User: How can a nanobody grip a site where greasy, exposed strands and a neighbouring helix lie among charged side chains? The target is a PqqD family protein from Archangiaceae.

Target sequence: MSFRAESIPRRREGSDGQRFGADFVVMEPEGRMLRGLNDTAARIWELSDGKRTARDIAGVVALEYGVDVERVLGDSLRLLEQLAGHGLLDAVEVLR

Starting nanobody: QVQLQESGGGLVQPGGSLRLSCAASGRTLSDETVSWFRQAPGKEREFVATAFRTPGYTFYADSVQGRFTVSRDNAKNTVYLQMNSLKPEDTAVYYCAIWQPGEFIDPYIYWGQGTQVTVSS

Backbone model:
Amino acid sequence: MSFRAESIPRRREGSDGQRFGADFVVMEPEGRMLRGLNDTAARIWELSDGKRTARDIAGVVALEYGVDVERVLGDSLRLLEQLAGHGLLDAVEVLR
Amino acid sequence: QVQLQESGGGLVQPGGSLRLSCAASGRTLSDETVSWFRQAPGKEREFVATAFRTPGYTFYADSVQGRFTVSRDNAKNTVYLQMNSLKPEDTAVYYCAIWQPGEFIDPYIYWGQGTQVTVSS
């Protein structure tokens, strides 16, 4: 699944994310796999609410981490593709 | 080179108990998040329990909550899975695995060979 800046990612329905000390984990809806996410992946996954574009997500992350938004956008797109490839995102829509 | 060895499996009657061990060489488990998985014949491997690297944090699959407990003995570089009130549905090969720290979406990298648990009358 390819993501663009206009893509609107959404977390997999029924998935649940929790933090346990230094670890952030997401349980898939069927409960067969537990996925560990680093802080950045966890934040992007949390922001993937089906209402924000990838550009919006990158903007939030850039402000929180104090880094350049265009660099964060590229990293965010790659990370969103990995999240989708592991079944942690549902549908992708593009703003019209 | 990291090696994980599970032990403690066996045959037990329903309602019985077993304690599985996951011992490591080449890596210190106290710094690692360690998970237990199981695989019954003809089924996909499924998550059972995790002992997180941060002390005091654990997590369990719904099917084992309240019956299984994970723990650590750092002096022995070992993680345990105490399995109580065993049911025939718990019959499987049990594996431990170490999470790879630093990866942002991380499959488990280091797996043991597994230990058989059989629960039958």

Model: It has to cover nonpolar surface while finding partners for any polar groups it buries. Structures and outcomes here are all computed, with nothing measured in an assay. Numbering is sequential along each chain, not an antibody scheme, and mutations are always in the binder.

User: How does the first trial, T33N/Y57K/P107E, change affinity for the target?

Model: It probably raises it greatly, and this becomes the working design. Asn33 keeps threonine's hydrogen bond to target Asp23. Lys57 still lies against target Phe20 but leaves Gly21, and position 107 remains without a steady partner. These contacts don't explain the gain.

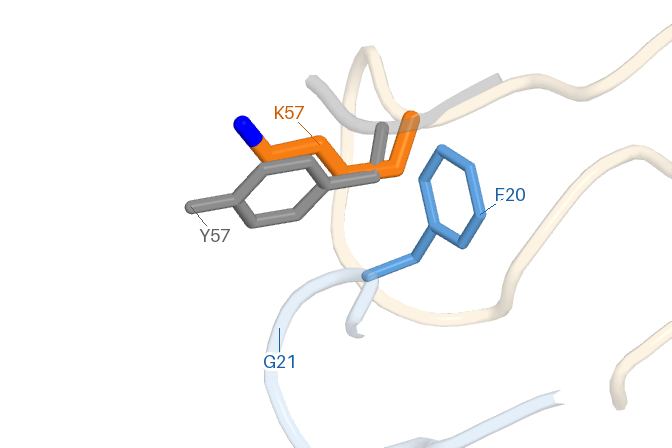
Y57K beside target Phe20 and Gly21, with the old side chain gray, the new one orange and target residues blue. Here and below, any dashes link polar atoms that lie close in one sampled model; the discussion ignores those that don't recur across predictions.

User: True or false: compared with the working design, F52L/E103I/I105V changes binding very little.

Model: False; predicted binding deteriorates sharply. Leu52 loses touch with target Asp23, and Ile103 gives up the salt bridge to target Arg78. Ile105 reaches target Arg35, Leu37, Leu79, Gln82, Leu83 and His86, whereas valine, in a shifted pose, keeps only His86.

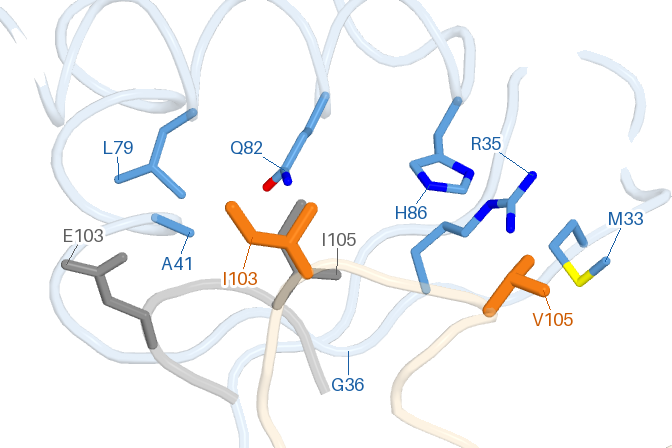
I105V and E103I near target Leu79, Gln82 and His86, with the old binder laid onto the new pose.

User: Is F52R/I105D/Y108D an upgrade?

Model: No, it's a large predicted downgrade, with no reliable docking. Charges replace side chains that cover nonpolar surface, including Phe52 against target Phe20 and Val25, and Tyr108 against target Met33 and Leu34. Burying those charges is probably costly.

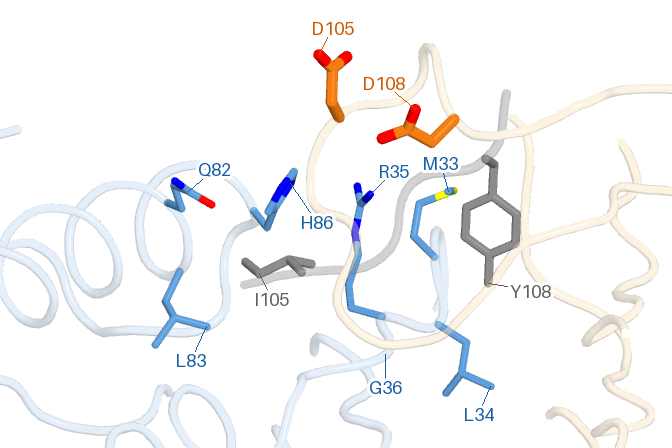
I105D and Y108D laid onto the earlier pose, near target Met33, Leu34 and Leu83.

User: Does K57R/I105L/Y108G gain or lose affinity?

Model: It loses predicted affinity. Arg57 only grazes target Phe20, while Leu105 keeps most of isoleucine's neighbours. Gly108 has no side chain to cover target Met33 and Leu34, a plausible cause of the loss.

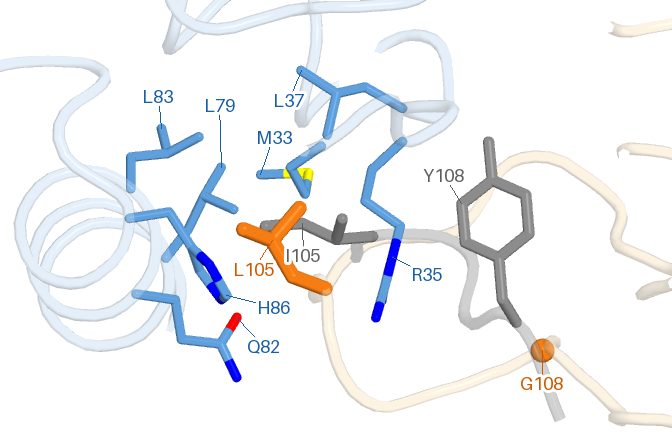
I105L and Y108G near target Met33, Leu37 and Leu83.

User: What does N33D/E103Y/I105K do to affinity?

Model: It probably lowers it greatly, and the model cannot place the binder reliably. Asp33 would face like-charged target Asp23, Tyr103 cannot form the salt bridge to target Arg78, and Lys105 brings charge to a largely greasy pocket.

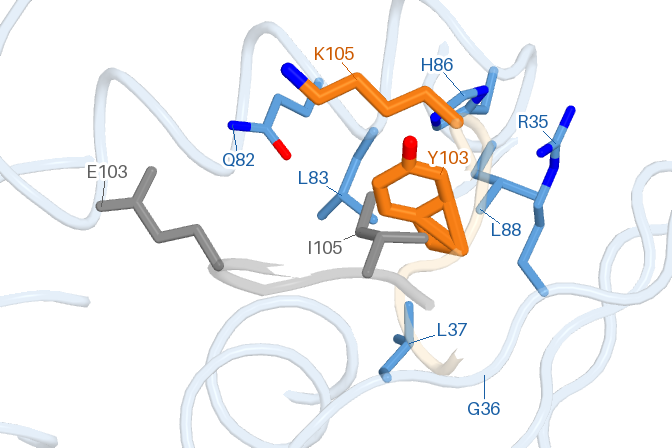
I105K and E103Y laid onto the earlier pose, near target Arg35, Leu37 and Leu83.

User: True or false: F52Y/R53N/I105L makes little difference.

Model: False; modelled binding falls steeply and the pose is uncertain. Asn53 cannot keep arginine's salt bridge to target Asp23, and Tyr52 adds a hydroxyl near target Phe20 and Val25. Leu105 docks in the earlier variant, so suspicion leans toward these two.

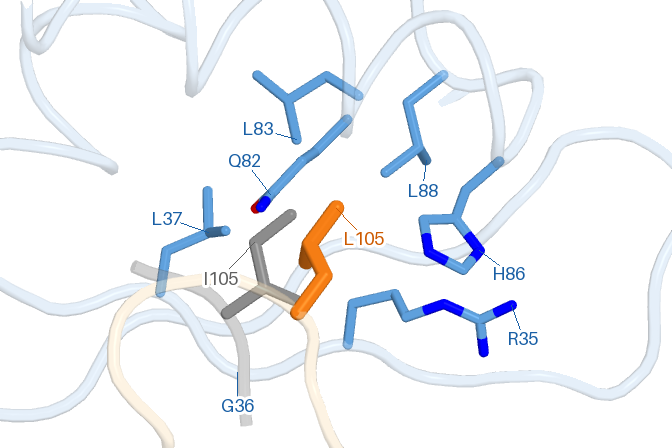
I105L near target Leu37, Gln82 and Leu83.

User: Is F59R/W99M/E107N an upgrade?

Model: Yes, it's a predicted upgrade and the new working design. Arg59 keeps phenylalanine's contacts with target Phe20 and Leu34 and adds a salt bridge to target Asp16. Met99 retains only Leu34 of tryptophan's partners, and Asn107 has no steady contact. Arginine's greasy stem and charged tip may explain the gain, though no mutation is tested alone.

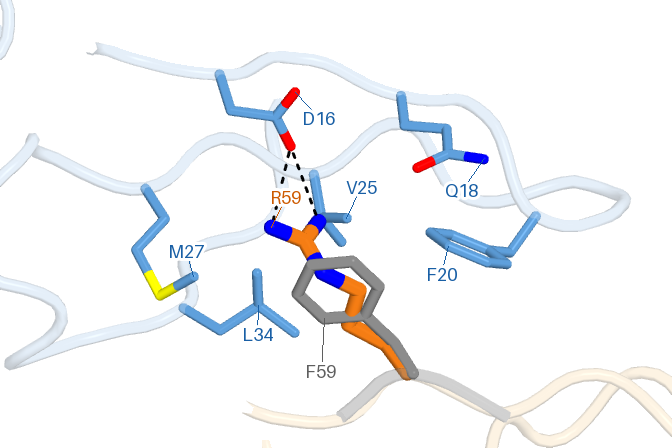
F59R among target Asp16, Phe20 and Leu34.

User: Does K57S/R59F/M99P gain or lose affinity?

Model: It is expected to lose a great deal, and no dependable pose emerges. Phe59 forfeits the bridge to target Asp16, Ser57 offers less to target Phe20, and proline may distort the base of CDR3, where Met99 meets target Leu34.

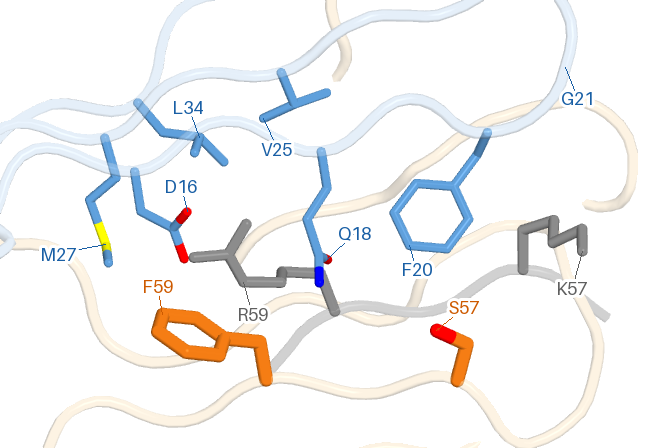
R59F and K57S near target Asp16, Phe20 and Gly21.

User: How does R53N/T58R/I105V change affinity?

Model: It probably lowers it sharply, leaving the docking unresolved. The bridge from Arg53 to target Asp23 is removed, and valine offers less bulk to target Leu37 and Leu83. Thr58 only brushes target Phe20, so arginine's effect there is unclear.

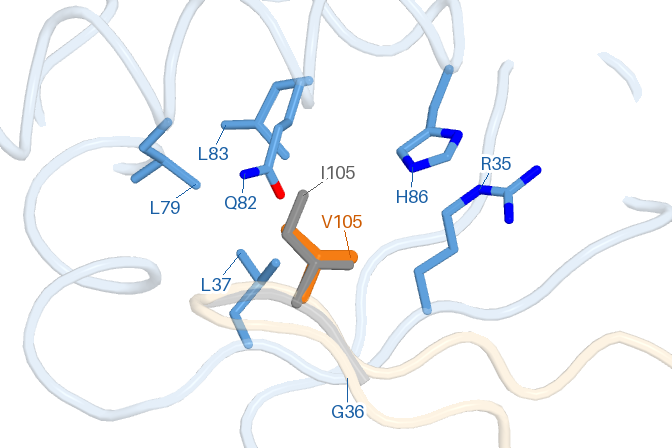
I105V near target Leu37, Leu79 and Leu83.

User: True or false: N33T/T54V/N107G leaves binding about the same.

Model: False; predicted binding deteriorates. Thr33 misses the hydrogen bond to target Asp23, although threonine makes it in the starting design. Val54 leaves target Gly21, and Gly107 just skims target Arg35. A looser hold on the target's Gly21 to Asp23 turn may be responsible.

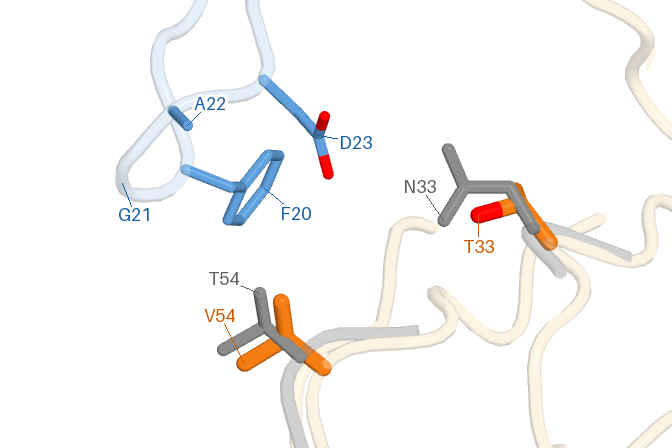
T54V and N33T beside target Gly21, Ala22 and Asp23.

User: Is R59F/M99P/E103V an upgrade?

Model: No, it's a large downgrade in the predictions. Phe59 gains target Met27 but loses the bridge to Asp16, Pro99 leaves target Leu34, and Val103 loses the bridge to target Arg78. The added nonpolar contact apparently cannot make up for these losses.

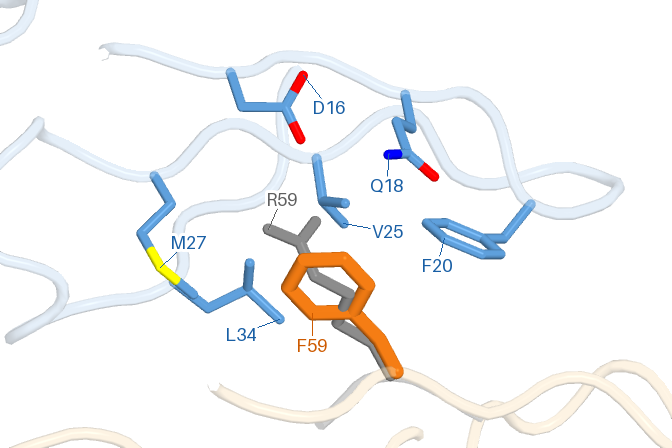
R59F among target Asp16, Phe20 and Met27.

User: Does F52M/E103V/F104Y gain or lose affinity?

Model: It loses computed affinity. Met52 keeps phenylalanine's partners, and positions 103 and 104 keep their backbone bonds to target Asn38. However, Val103 lacks the salt bridge, and Tyr104 touches target Leu79 but no longer Asp75 or Arg78, suggesting a weaker grip on the helix.

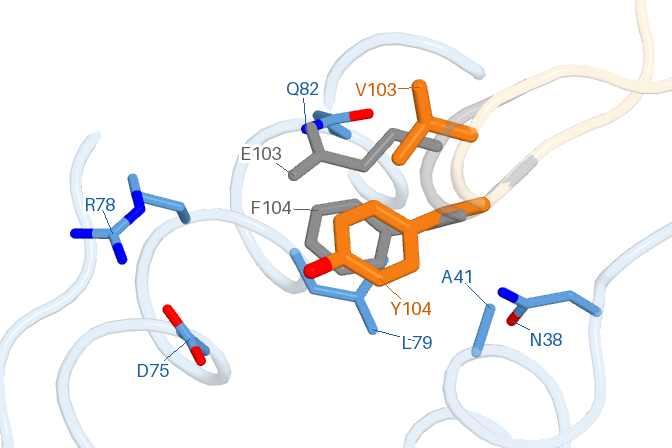
F104Y and E103V near target Asn38, Arg78 and Leu79.

User: How does R59G/D106Y/Y108M change affinity?

Model: It probably lowers it greatly, with no trustworthy pose. Gly59 removes both the bridge to target Asp16 and cover for Phe20. Asp106 pairs backbone to backbone with target Gly36, where tyrosine may be too bulky. Methionine's part in replacing Tyr108 is unclear.

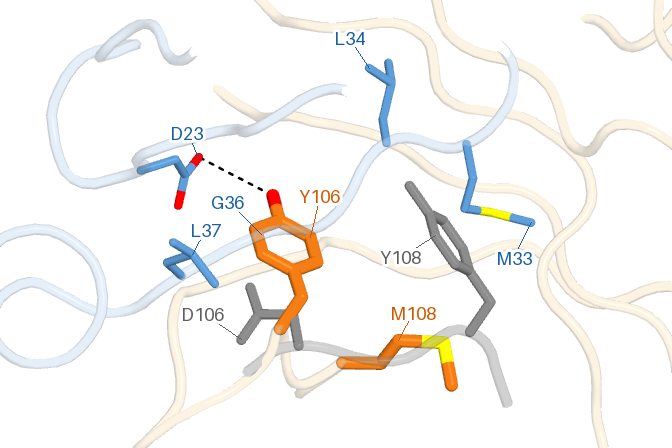
D106Y and Y108M near target Met33, Leu34 and Gly36.

User: True or false: R53I/T58I/N107Y changes binding very little.

Model: False; predicted binding drops steeply and the placement is doubtful. Thr58 and Asn107 have little target contact to lose, so the likeliest cause is Ile53, which cannot pair with the charge of target Asp23.

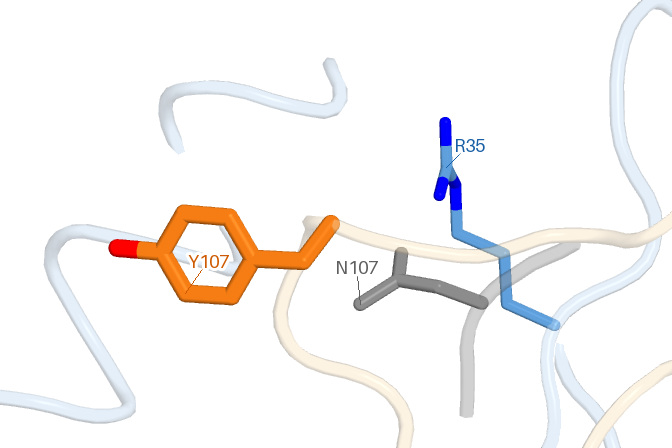
N107Y laid onto the earlier pose, beside target Arg35.

User: Is T58A/E103I/Y108F an upgrade?

Model: No, the model makes it a large downgrade. Ala58 grazes target Phe20 as threonine does. Ile103 loses the bridge to target Arg78, and Phe108 keeps target Met33 but loses Leu34, including the hydroxyl's bond to its backbone. The missing salt bridge is a recurring suspect.

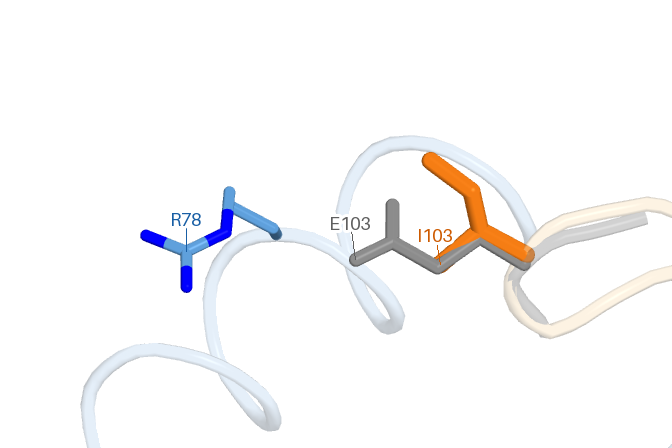
E103I beside target Arg78.

User: Does K57Y/Y108I/I109E gain or lose affinity?

Model: It gains predicted affinity and becomes the working design. Tyr57 returns to cover target Gly21 as well as Phe20, and binder Thr54 regains its hydrogen bond to the backbone of target Ala22, which may explain the gain. Ile108 keeps only target Met33, so tyrosine's hydrogen bond there appears dispensable. Position 109 has no steady contact before or after.

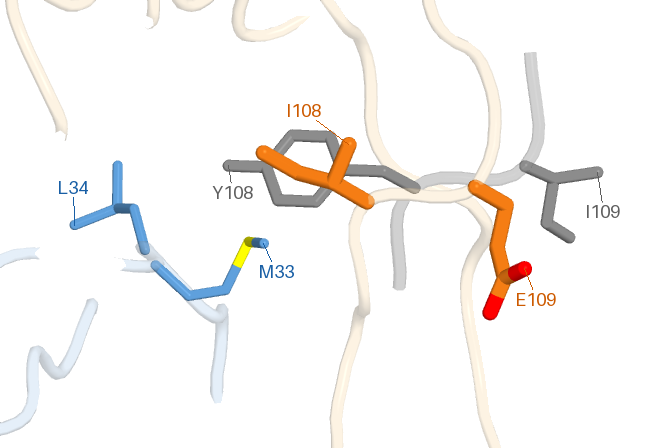
Y108I and I109E near target Met33 and Leu34.

User: Which design is best overall?

Model: This last one, which has a confidently modelled interface and is predicted to bind far better than the start. It differs by T33N/F59R/W99M/P107N/Y108I/I109E.

Final sequence: QVQLQESGGGLVQPGGSLRLSCAASGRTLSDENVSWFRQAPGKEREFVATAFRTPGYTRYADSVQGRFTVSRDNAKNTVYLQMNSLKPEDTAVYYCAIMQPGEFIDNIEYWGQGTQVTVSS

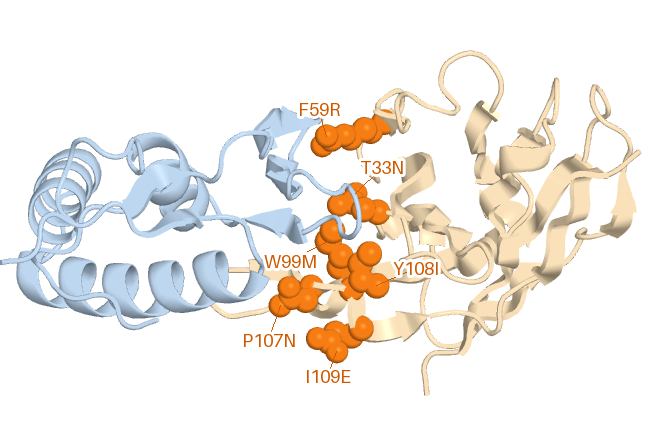
The final complex, target pale blue and binder pale orange, with side chains that differ from the start as orange spheres.

User: What does this target want from a binder?

Model: The predictions favor a nonpolar centre ringed by matched charges, though grouped mutations make each position's share an inference. Binder Arg53 pairs with target Asp23, Arg59 with target Asp16, and Glu103 with target Arg78, while Asn33 adds a hydrogen bond to Asp23. Every variant replacing Arg53 or Glu103 fares worse, as does every one removing Arg59.

In the centre, they favor aromatic binder residues at 47, 52 and 57 over the target's Phe20, Val25, Met27 and Leu34, and a sizeable hydrophobic side chain at 108 against target Met33. Binder Phe104 leans on the helix, Ile105 fits among target Leu37, Leu79 and Leu83, and the CDR3 backbone bonds to target Gly36 and Asn38.

The changes to avoid are trading those salt bridges for neutral side chains, charging or shrinking positions 105 and 108, and putting proline at 99.